Side-chain changes in a nanobody designed against a bacterial FkbM domain protein

The target was a bacterial methyltransferase FkbM domain-containing protein: MTIDAYLAGERIAATRVRFVKIDVEGFEFEVIRGMPLVLEARPLVVTEFSPVYMRRSGVDPAGFLWFFGSRGYRPYRIRHRALTRVEPRELEVSVTNENVFWKE

The starting binder was a nanobody, numbered sequentially here, as is the target: DVQLVESGGGSVQAGGSLRLSCAASGKTSSIIVLGWFRQAPGKEREGVAAGNTRGGSTYYADSVKGRFTVSLDNAENTVYLQMNSLKPEDTALYYCAAEVLYGGGGNPETFYDYWGQGTQVTVSS

In silico complex, binder last:
């Protein structure tokens, strides 16, 4: 069941969702593809991002970044107690696992 | 199903311009993103530009920002790529791609469900 389908079944408007944290240990791709209506409402989204793990799981890190970027999202990380914009290329070539904050 | 047909490719000297078109047909109302990708011989396929049909946002690879412009014509179900100040490094086979709402047929790594056959762009020095 997708998140969009769940909200529809509960009669909850997608526009009421303002924050999404995805912590599904490798299923991030399947989750985000199931929530296009939620994403159109531009909530803050938090995902784990690990290019090494993604490639092992058959997910292209560049494609993951492009998914958000093509929808108007930009990636941020916490630095110095604030969200700091990070370039997608820096994330794509990273060898670490980090939480990425997606917002407009 | 969605079908995508690219056109507008060709040969041009460096510094020149080309405009690519991609006509979508079929269940086009389900399309939420239309994008352009390219692949040069011996290189991995890379994203070039994309447009969101719902909110109008656009996204560009760093290598083409300021030179390429993606635009959508909803009445014609067509996406365009205006390519200016072309460089030899832009030589590639250019693909149109579509993501559909709740689609499941595309390459998971790129999140795009439908792909065109490609149109060749060759930029000579």
């Amino acid at each position: 069941m997708t998140i969009d389908a769940y909200l529809a079944g509960e009669r909850i408007a997608a526009t009421r969702v303002r924050f999404v944290k995805i912590d599904v240990e490798g299923f991030e791709f399947e989750v985000i593809r199931g929530m296009p209506l939620v994403l159109e409402a531009r909530p803050l989204v938090v995902t784990e991002f690990s290019p090494v793990y993604m490639r092992r799981s058959g997910v292209d890190p560049a494609g993951f970044l492009w998914f958000f970027g093509s929808r108007g999202y930009r990636p941020y990380r916490i630095r110095h107690r604030a969200l700091t914009r990070v370039e997608p290329r820096e994330l794509e070539v990273s060898v670490t696992n980090e939480n990425v904050f997606w917002k407009e | 199903d969605v079908q995508l047909v690219e056109s507008g490719g060709g040969s041009v000297q460096a510094g020149g311009s080309l405009r690519l078109s991609c006509a979508a047909s079929g269940k086009t109302s389900s399309i939420i993103v239309l994008g352009w990708f390219r692949q040069a011989p011996g290189k991995e396929r890379e994203g070039v530009a994309a447009g969101n049909t719902r909110g109008g946002s656009t996204y560009y690879a760093d290598s083409v920002k300021g030179r390429f412009t993606v635009s959508l014509d909803n009445a014609e179900n067509t996406v365009y790529l205006q390519m200016n100040s072309l460089k030899p490094e832009d030589t590639a086979l250019y693909y149109c791609a579509a993501e559909v709402l709740y689609g499941g047929g595309g390459n998971p790594e790129t999140f795009y469900d439908y792909w065109g056959q490609g149109t060749q762009v060759t930029v000579s020095s």

All structures and outcomes below were computed rather than measured, and real binding may differ.

When A50V, P108A and T110S were modeled together in trial 1, the complex was stabilized relative to the starting design. In the binder's CDR2, V50 packed on target W66 as alanine had, and its larger nonpolar side chain may have fitted the indole better. In CDR3, A108 gave up the proline's packing on target F29, and S110 lost a marginal contact with target G63. Binder Y59 also left target R74. These contacts did not clearly explain the gain. All three changes were carried forward.

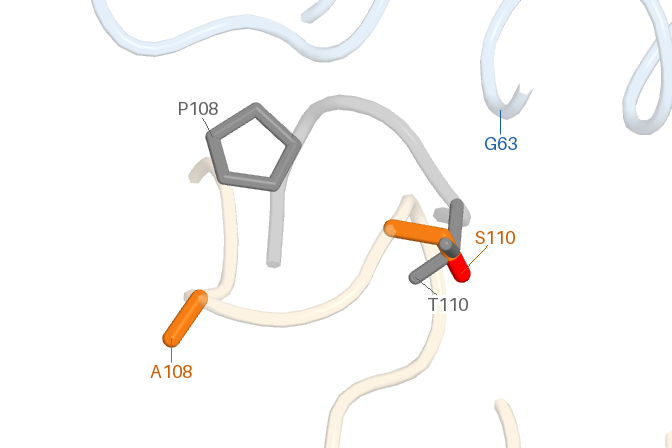
P108A and T110S near target G63, with the old binder laid onto the new pose, old side chains in gray, new ones in orange and target residues in blue. These views use one predicted model apiece and draw its polar contacts as dashes; some don't hold up in repeat predictions, and the text doesn't count them.

In trial 2, the variant carrying R54L, Y102W and G105R lost much predicted affinity, and no reliable pose emerged. Binder R54 had formed a salt bridge with target E40, which leucine cannot make. In CDR3, Y102 had hydrogen-bonded to target D4 and packed on P36, while the G105 backbone had bonded to target R33. Placing another arginine there may have added repulsion, but the three effects could not be separated.

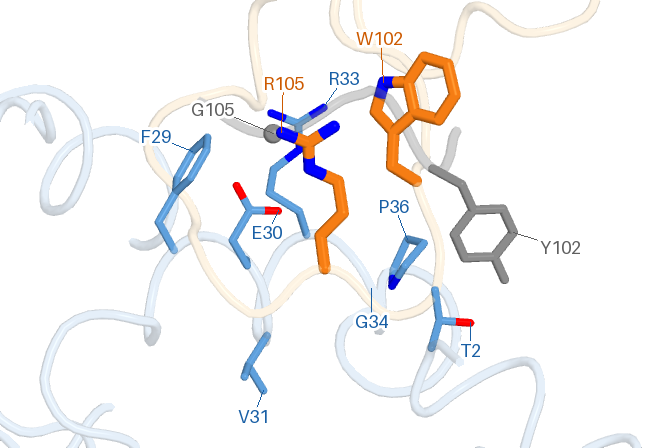
Y102W and G105R on the earlier design's pose, near target R33, G34 and P36.

With G103D, G105A and F111L in CDR3, trial 3 was predicted to bind less well than the best design so far, and its placement was uncertain. Binder F111 had packed on target F29, R33, G63, F64 and F67, a largely aromatic site that leucine might fill poorly. Replacing the two glycines, both next to target R33, could also have restricted the loop.

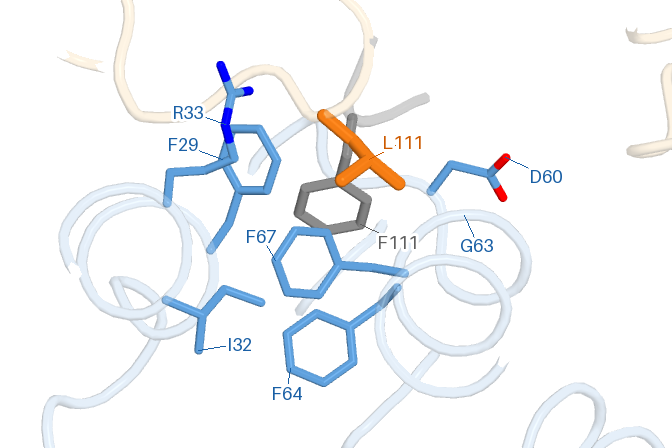
F111L on the earlier design's pose, among target F29, F64 and F67.

The model suggested that Y59F, in trial 4, left recognition of the target about the same. This CDR2 residue packed on target W66, G69 and S70 with or without its hydroxyl, implying that the ring supplied the useful contact. Tyrosine was retained.

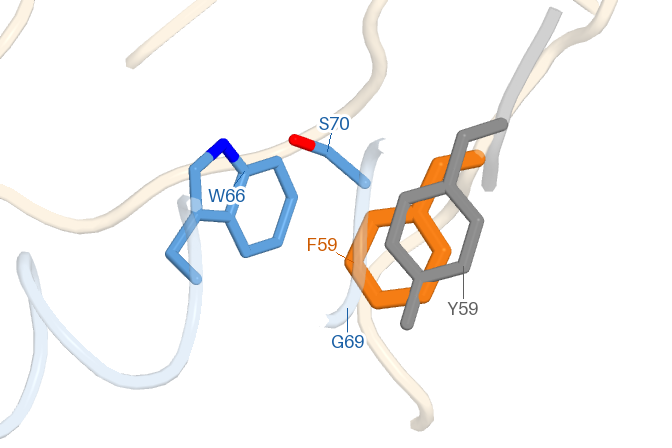
Y59F beside target W66, G69 and S70.

When Y59W was modeled in trial 5, the complex was strongly destabilized and had no dependable pose. Since tyrosine and phenylalanine both fitted against target W66, G69 and S70, the larger indole probably exceeded the available space.

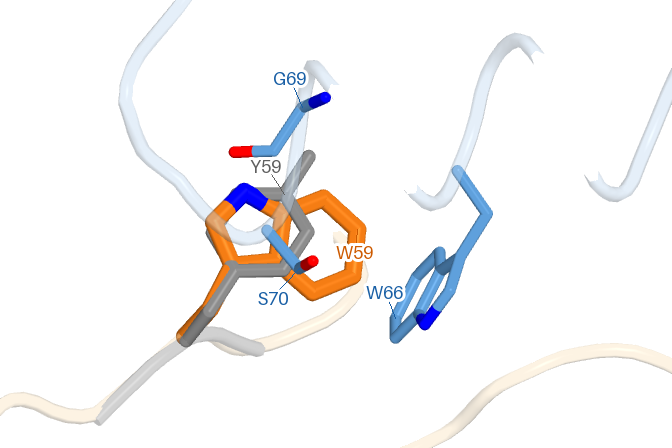
Y59W on the earlier design's pose, beside target W66, G69 and S70.

The F111Y variant of trial 6 lost predicted affinity and could not be docked with confidence. The only addition was a hydroxyl on the binder ring that had packed among target F29, F64 and F67. That nonpolar site may have offered it neither room nor a hydrogen-bonding partner.

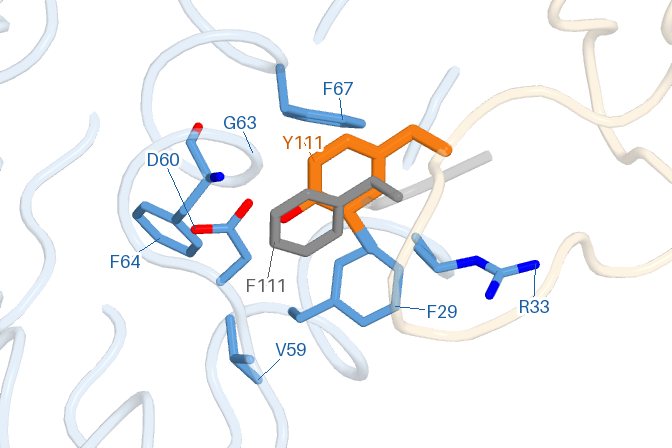
F111Y with target F29, G63, F64 and F67.

With V33H in trial 7, the computed interface was far better than that of the best design so far. This CDR1 valine had made no consistent contact, whereas histidine packed on target R71. Its flat, polar ring plausibly suited the arginine side chain and reached where valine could not. The change was carried forward.

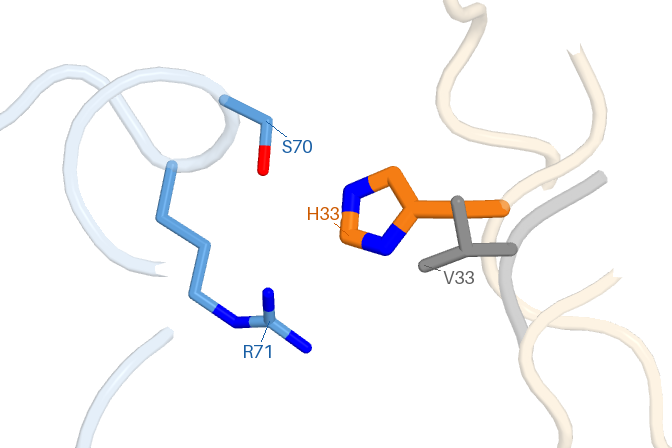
V33H near target S70 and R71.

The model suggested that G55R, in trial 8, made little difference to recognition. The CDR2 glycine had no lasting contact with the target. Arginine hydrogen-bonded to the backbone of target E40 and packed on R42, but repulsion from the positive charge of R42 may have canceled the benefit. Glycine was retained.

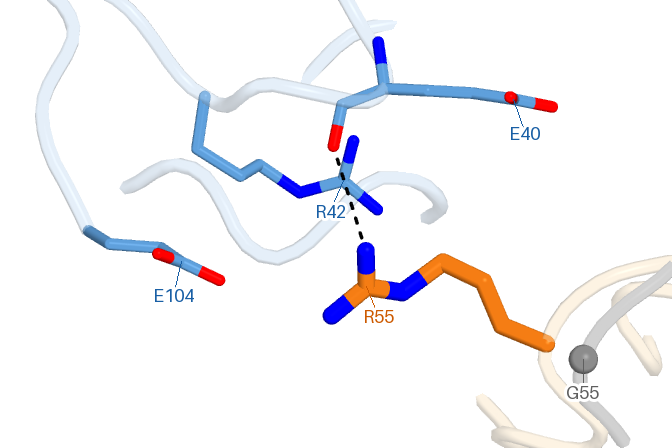
G55R with target E40, R42 and E104.

When V100L was modeled in trial 9, the complex was about as stable as before. The CDR3 valine had only grazed target R33, and leucine made no persistent contact, so this side chain seemed to matter little. Binder F111 also lost its packing on target I32. The change was not kept at this stage.

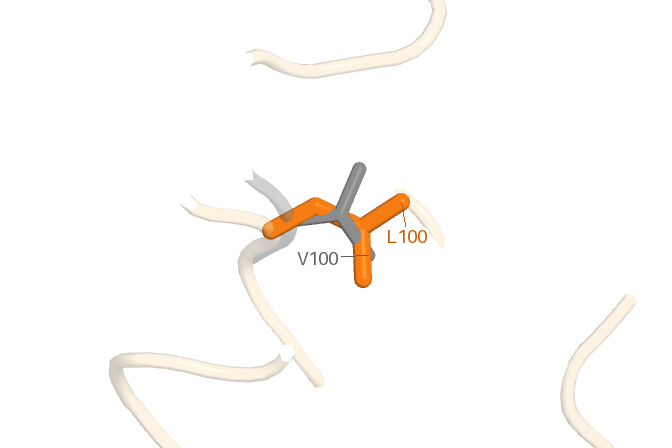
V100L, with no target residue close enough to be drawn.

In trial 10, the variant with Y59G, G103S and E109V suffered a large loss of predicted affinity. Removing the ring at binder position 59 left only a faint contact with target S70, while S103 and V109, like their predecessors, merely brushed the target. Elsewhere, binder I32 gained packing on target P36, N52 hydrogen-bonded to target E40, and H33 exchanged its packing on target R71 for a hydrogen bond. However, binder L101 left target P36 and Y102 lost its bond to target D4. The missing ring was a plausible cause, though it was not tested alone.

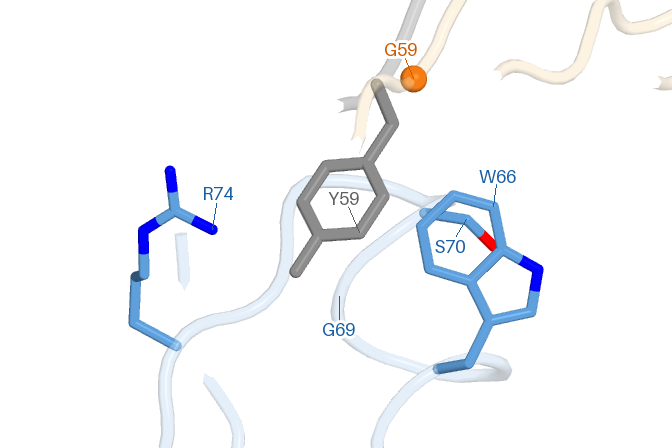
Y59G with target W66, G69, S70 and R74.

With G103K, E109K and F111Y, trial 11 was expected to bind far more weakly than the best design so far. Binder K103 found no steady partner, and K109 packed on target G58, putting a positive charge near acidic D60. Y111 kept target F29 and G63 but lost the phenylalanine's other contacts, including F64 and F67, consistent with a poorly tolerated hydroxyl. Binder Y102 also detached from target D4 and P36. The lysines may have deepened the loss seen with F111Y alone.

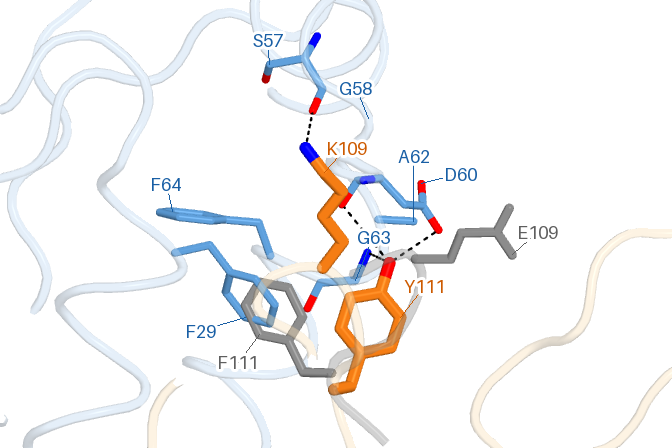
F111Y and E109K near target F29, G58, D60 and G63.

The model suggested that Y59N, Y102W and Y112T, combined in trial 12, severely hindered recognition, leaving no credible pose. Binder Y59 and Y112 had both packed on target W66, and Y112 had hydrogen-bonded to it. Small polar replacements would probably leave that indole poorly covered, while W102 lacked the tyrosine hydroxyl suited to target D4.

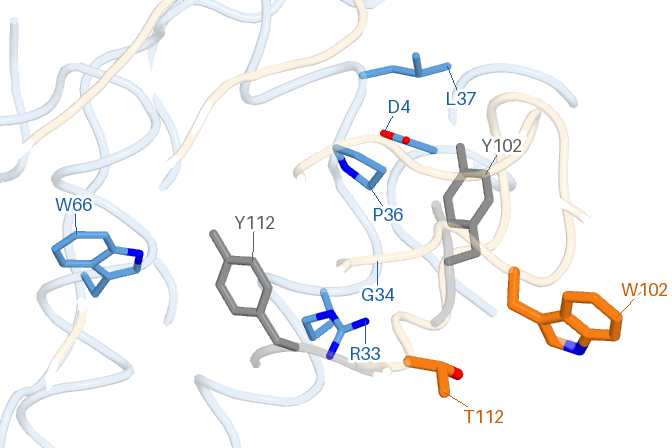
Y102W and Y112T on the earlier design's pose, near target D4, P36 and W66.

When I32Y, V100L and G103P were modeled in trial 13, the complex was stabilized. In CDR1, isoleucine had hardly reached target R71, whereas tyrosine packed on R71 and E40 and hydrogen-bonded to E40. In CDR3, marginal contacts with target R33 became a backbone hydrogen bond from L100 and packing by P103, which may also have stiffened the loop. Binder A108 lost packing on target F29, and F111 on target I32 and R33. Because V100L alone had been neutral, the gain probably involved one or both of the other changes. All three were carried forward.

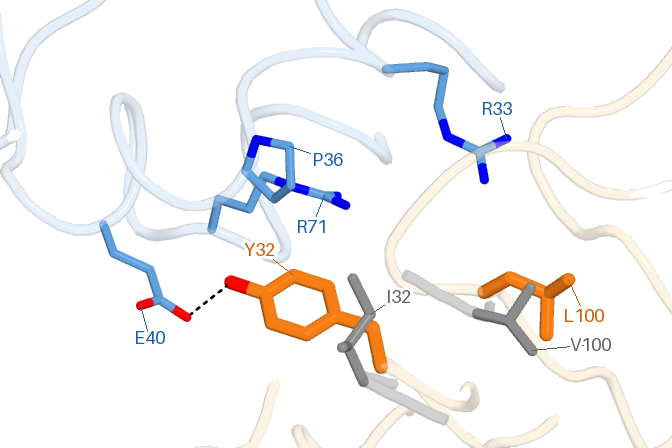
I32Y and V100L with target R33, P36, E40 and R71.

In trial 14, the variant with L101I, F111L and D113K in CDR3 lost predicted affinity. Binder I101 still packed on target P36, and Y32 gained contact there. L111, however, packed only on target R33 and F67, giving up much of the aromatic site. The charge reversal at binder position 113 removed a salt bridge to target R33, and the backbone bond from L100 to that arginine also disappeared. Poorer filling and lost charge pairing could both have contributed.

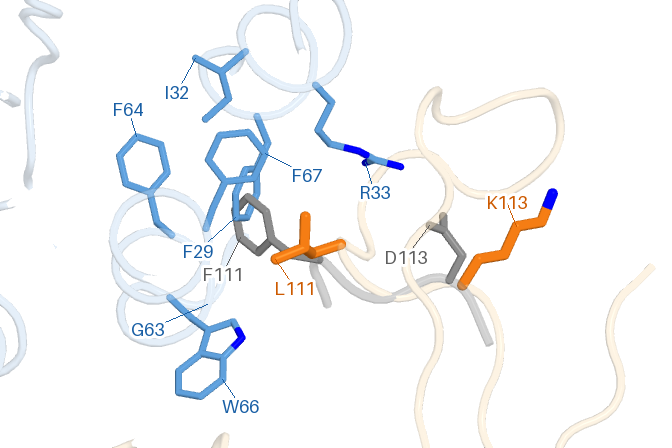
F111L and D113K near target F29, R33, F64 and F67.

With Y32R, L100I and Y112E in trial 15, the computed interface was far worse than that of the best design so far, and the pose was unreliable. An arginine at binder position 32 might pair with target E40 but would also approach the like charge of R71. Glutamate replaced the ring that had packed on and bonded to target W66, and isoleucine may have disturbed the backbone beside target R33. None of these effects was isolated.

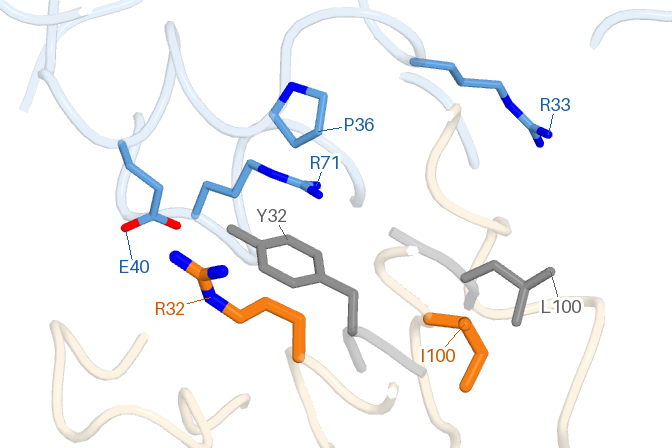
Y32R and L100I on the earlier design's pose, near target R33, E40 and R71.

The model suggested that Y32H, Y59L and Y102H, in trial 16, greatly hindered recognition, and it could not place the binder with confidence. The shorter histidines may have failed to reach target E40 and D4, to which the tyrosines had hydrogen-bonded. Leucine kept binder position 59 nonpolar but offered no flat ring to target W66, G69 and S70.

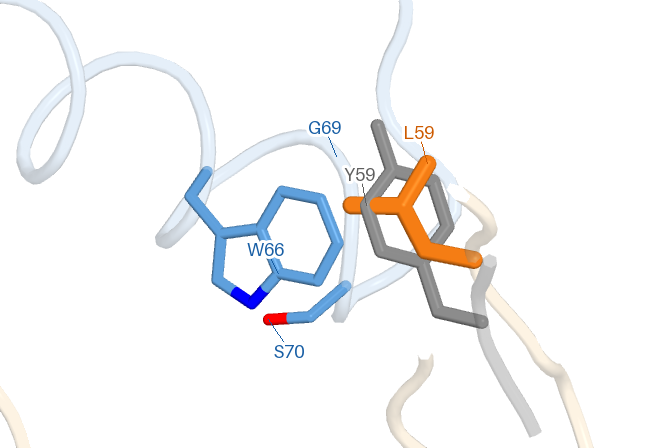
Y59L on the earlier design's pose, beside target W66, G69 and S70.

When Y59D, F111I and D113N were modeled in trial 17, the complex was strongly destabilized, with no trustworthy pose. Aspartate put a charge where a ring had met target W66, isoleucine probably fitted poorly among target F29, F64 and F67, and neutral asparagine could not preserve the salt bridge to target R33. Any of these could have contributed.

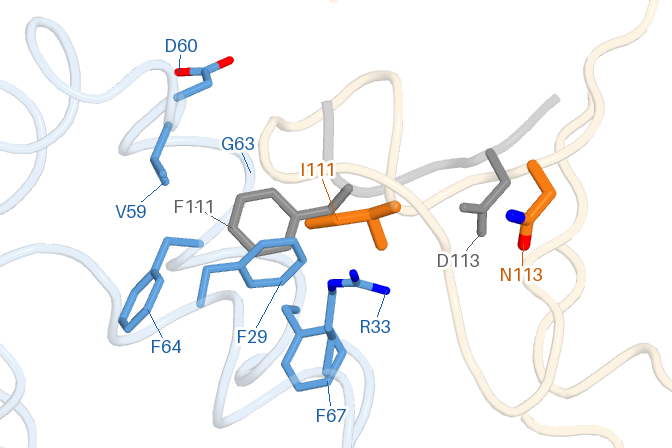
F111I and D113N on the earlier design's pose, near target F29, R33, F64 and F67.

The best design overall came from trial 13 and carried I32Y, V33H, A50V, V100L, G103P, P108A and T110S. Its interface was confidently modeled, and it was predicted to bind far better than the starting design. Its sequence was: DVQLVESGGGSVQAGGSLRLSCAASGKTSSIYHLGWFRQAPGKEREGVAVGNTRGGSTYYADSVKGRFTVSLDNAENTVYLQMNSLKPEDTALYYCAAELLYPGGGNAESFYDYWGQGTQVTVSS

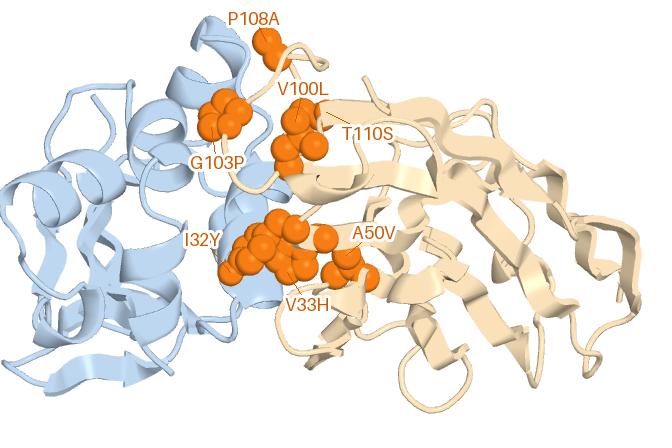
The final complex, with the target in pale blue, the binder in pale orange and side chains that differ from the start as orange spheres.

Overall, the predictions favored aromatic side chains of closely matched size on the target's nonpolar surfaces. Binder position 111 did best with phenylalanine against target F29, G63, F64 and F67. Position 59 accepted tyrosine or phenylalanine against target W66, G69 and S70, with binder F37, V50 and Y112 also covering W66. Histidine at binder position 33, against target R71, gave the clearest single gain.

Around these surfaces, the favored design met the target's charges with complementary partners: binder Y32 and R54 for target E40, E99 for R71, Y102 for D4, and D113 for R33. Binder L101 and Y102 covered target P36, and P103 lay against target R33. Support for these pairings came from modeled contacts and combined changes, so it was less direct. The predictions argued against tryptophan at binder position 59 and tyrosine at 111. They also disfavored, though only in combinations, nonaromatic residues at either site, replacement of Y32, Y102 or Y112, and removal of the salt bridges to target E40 and R33.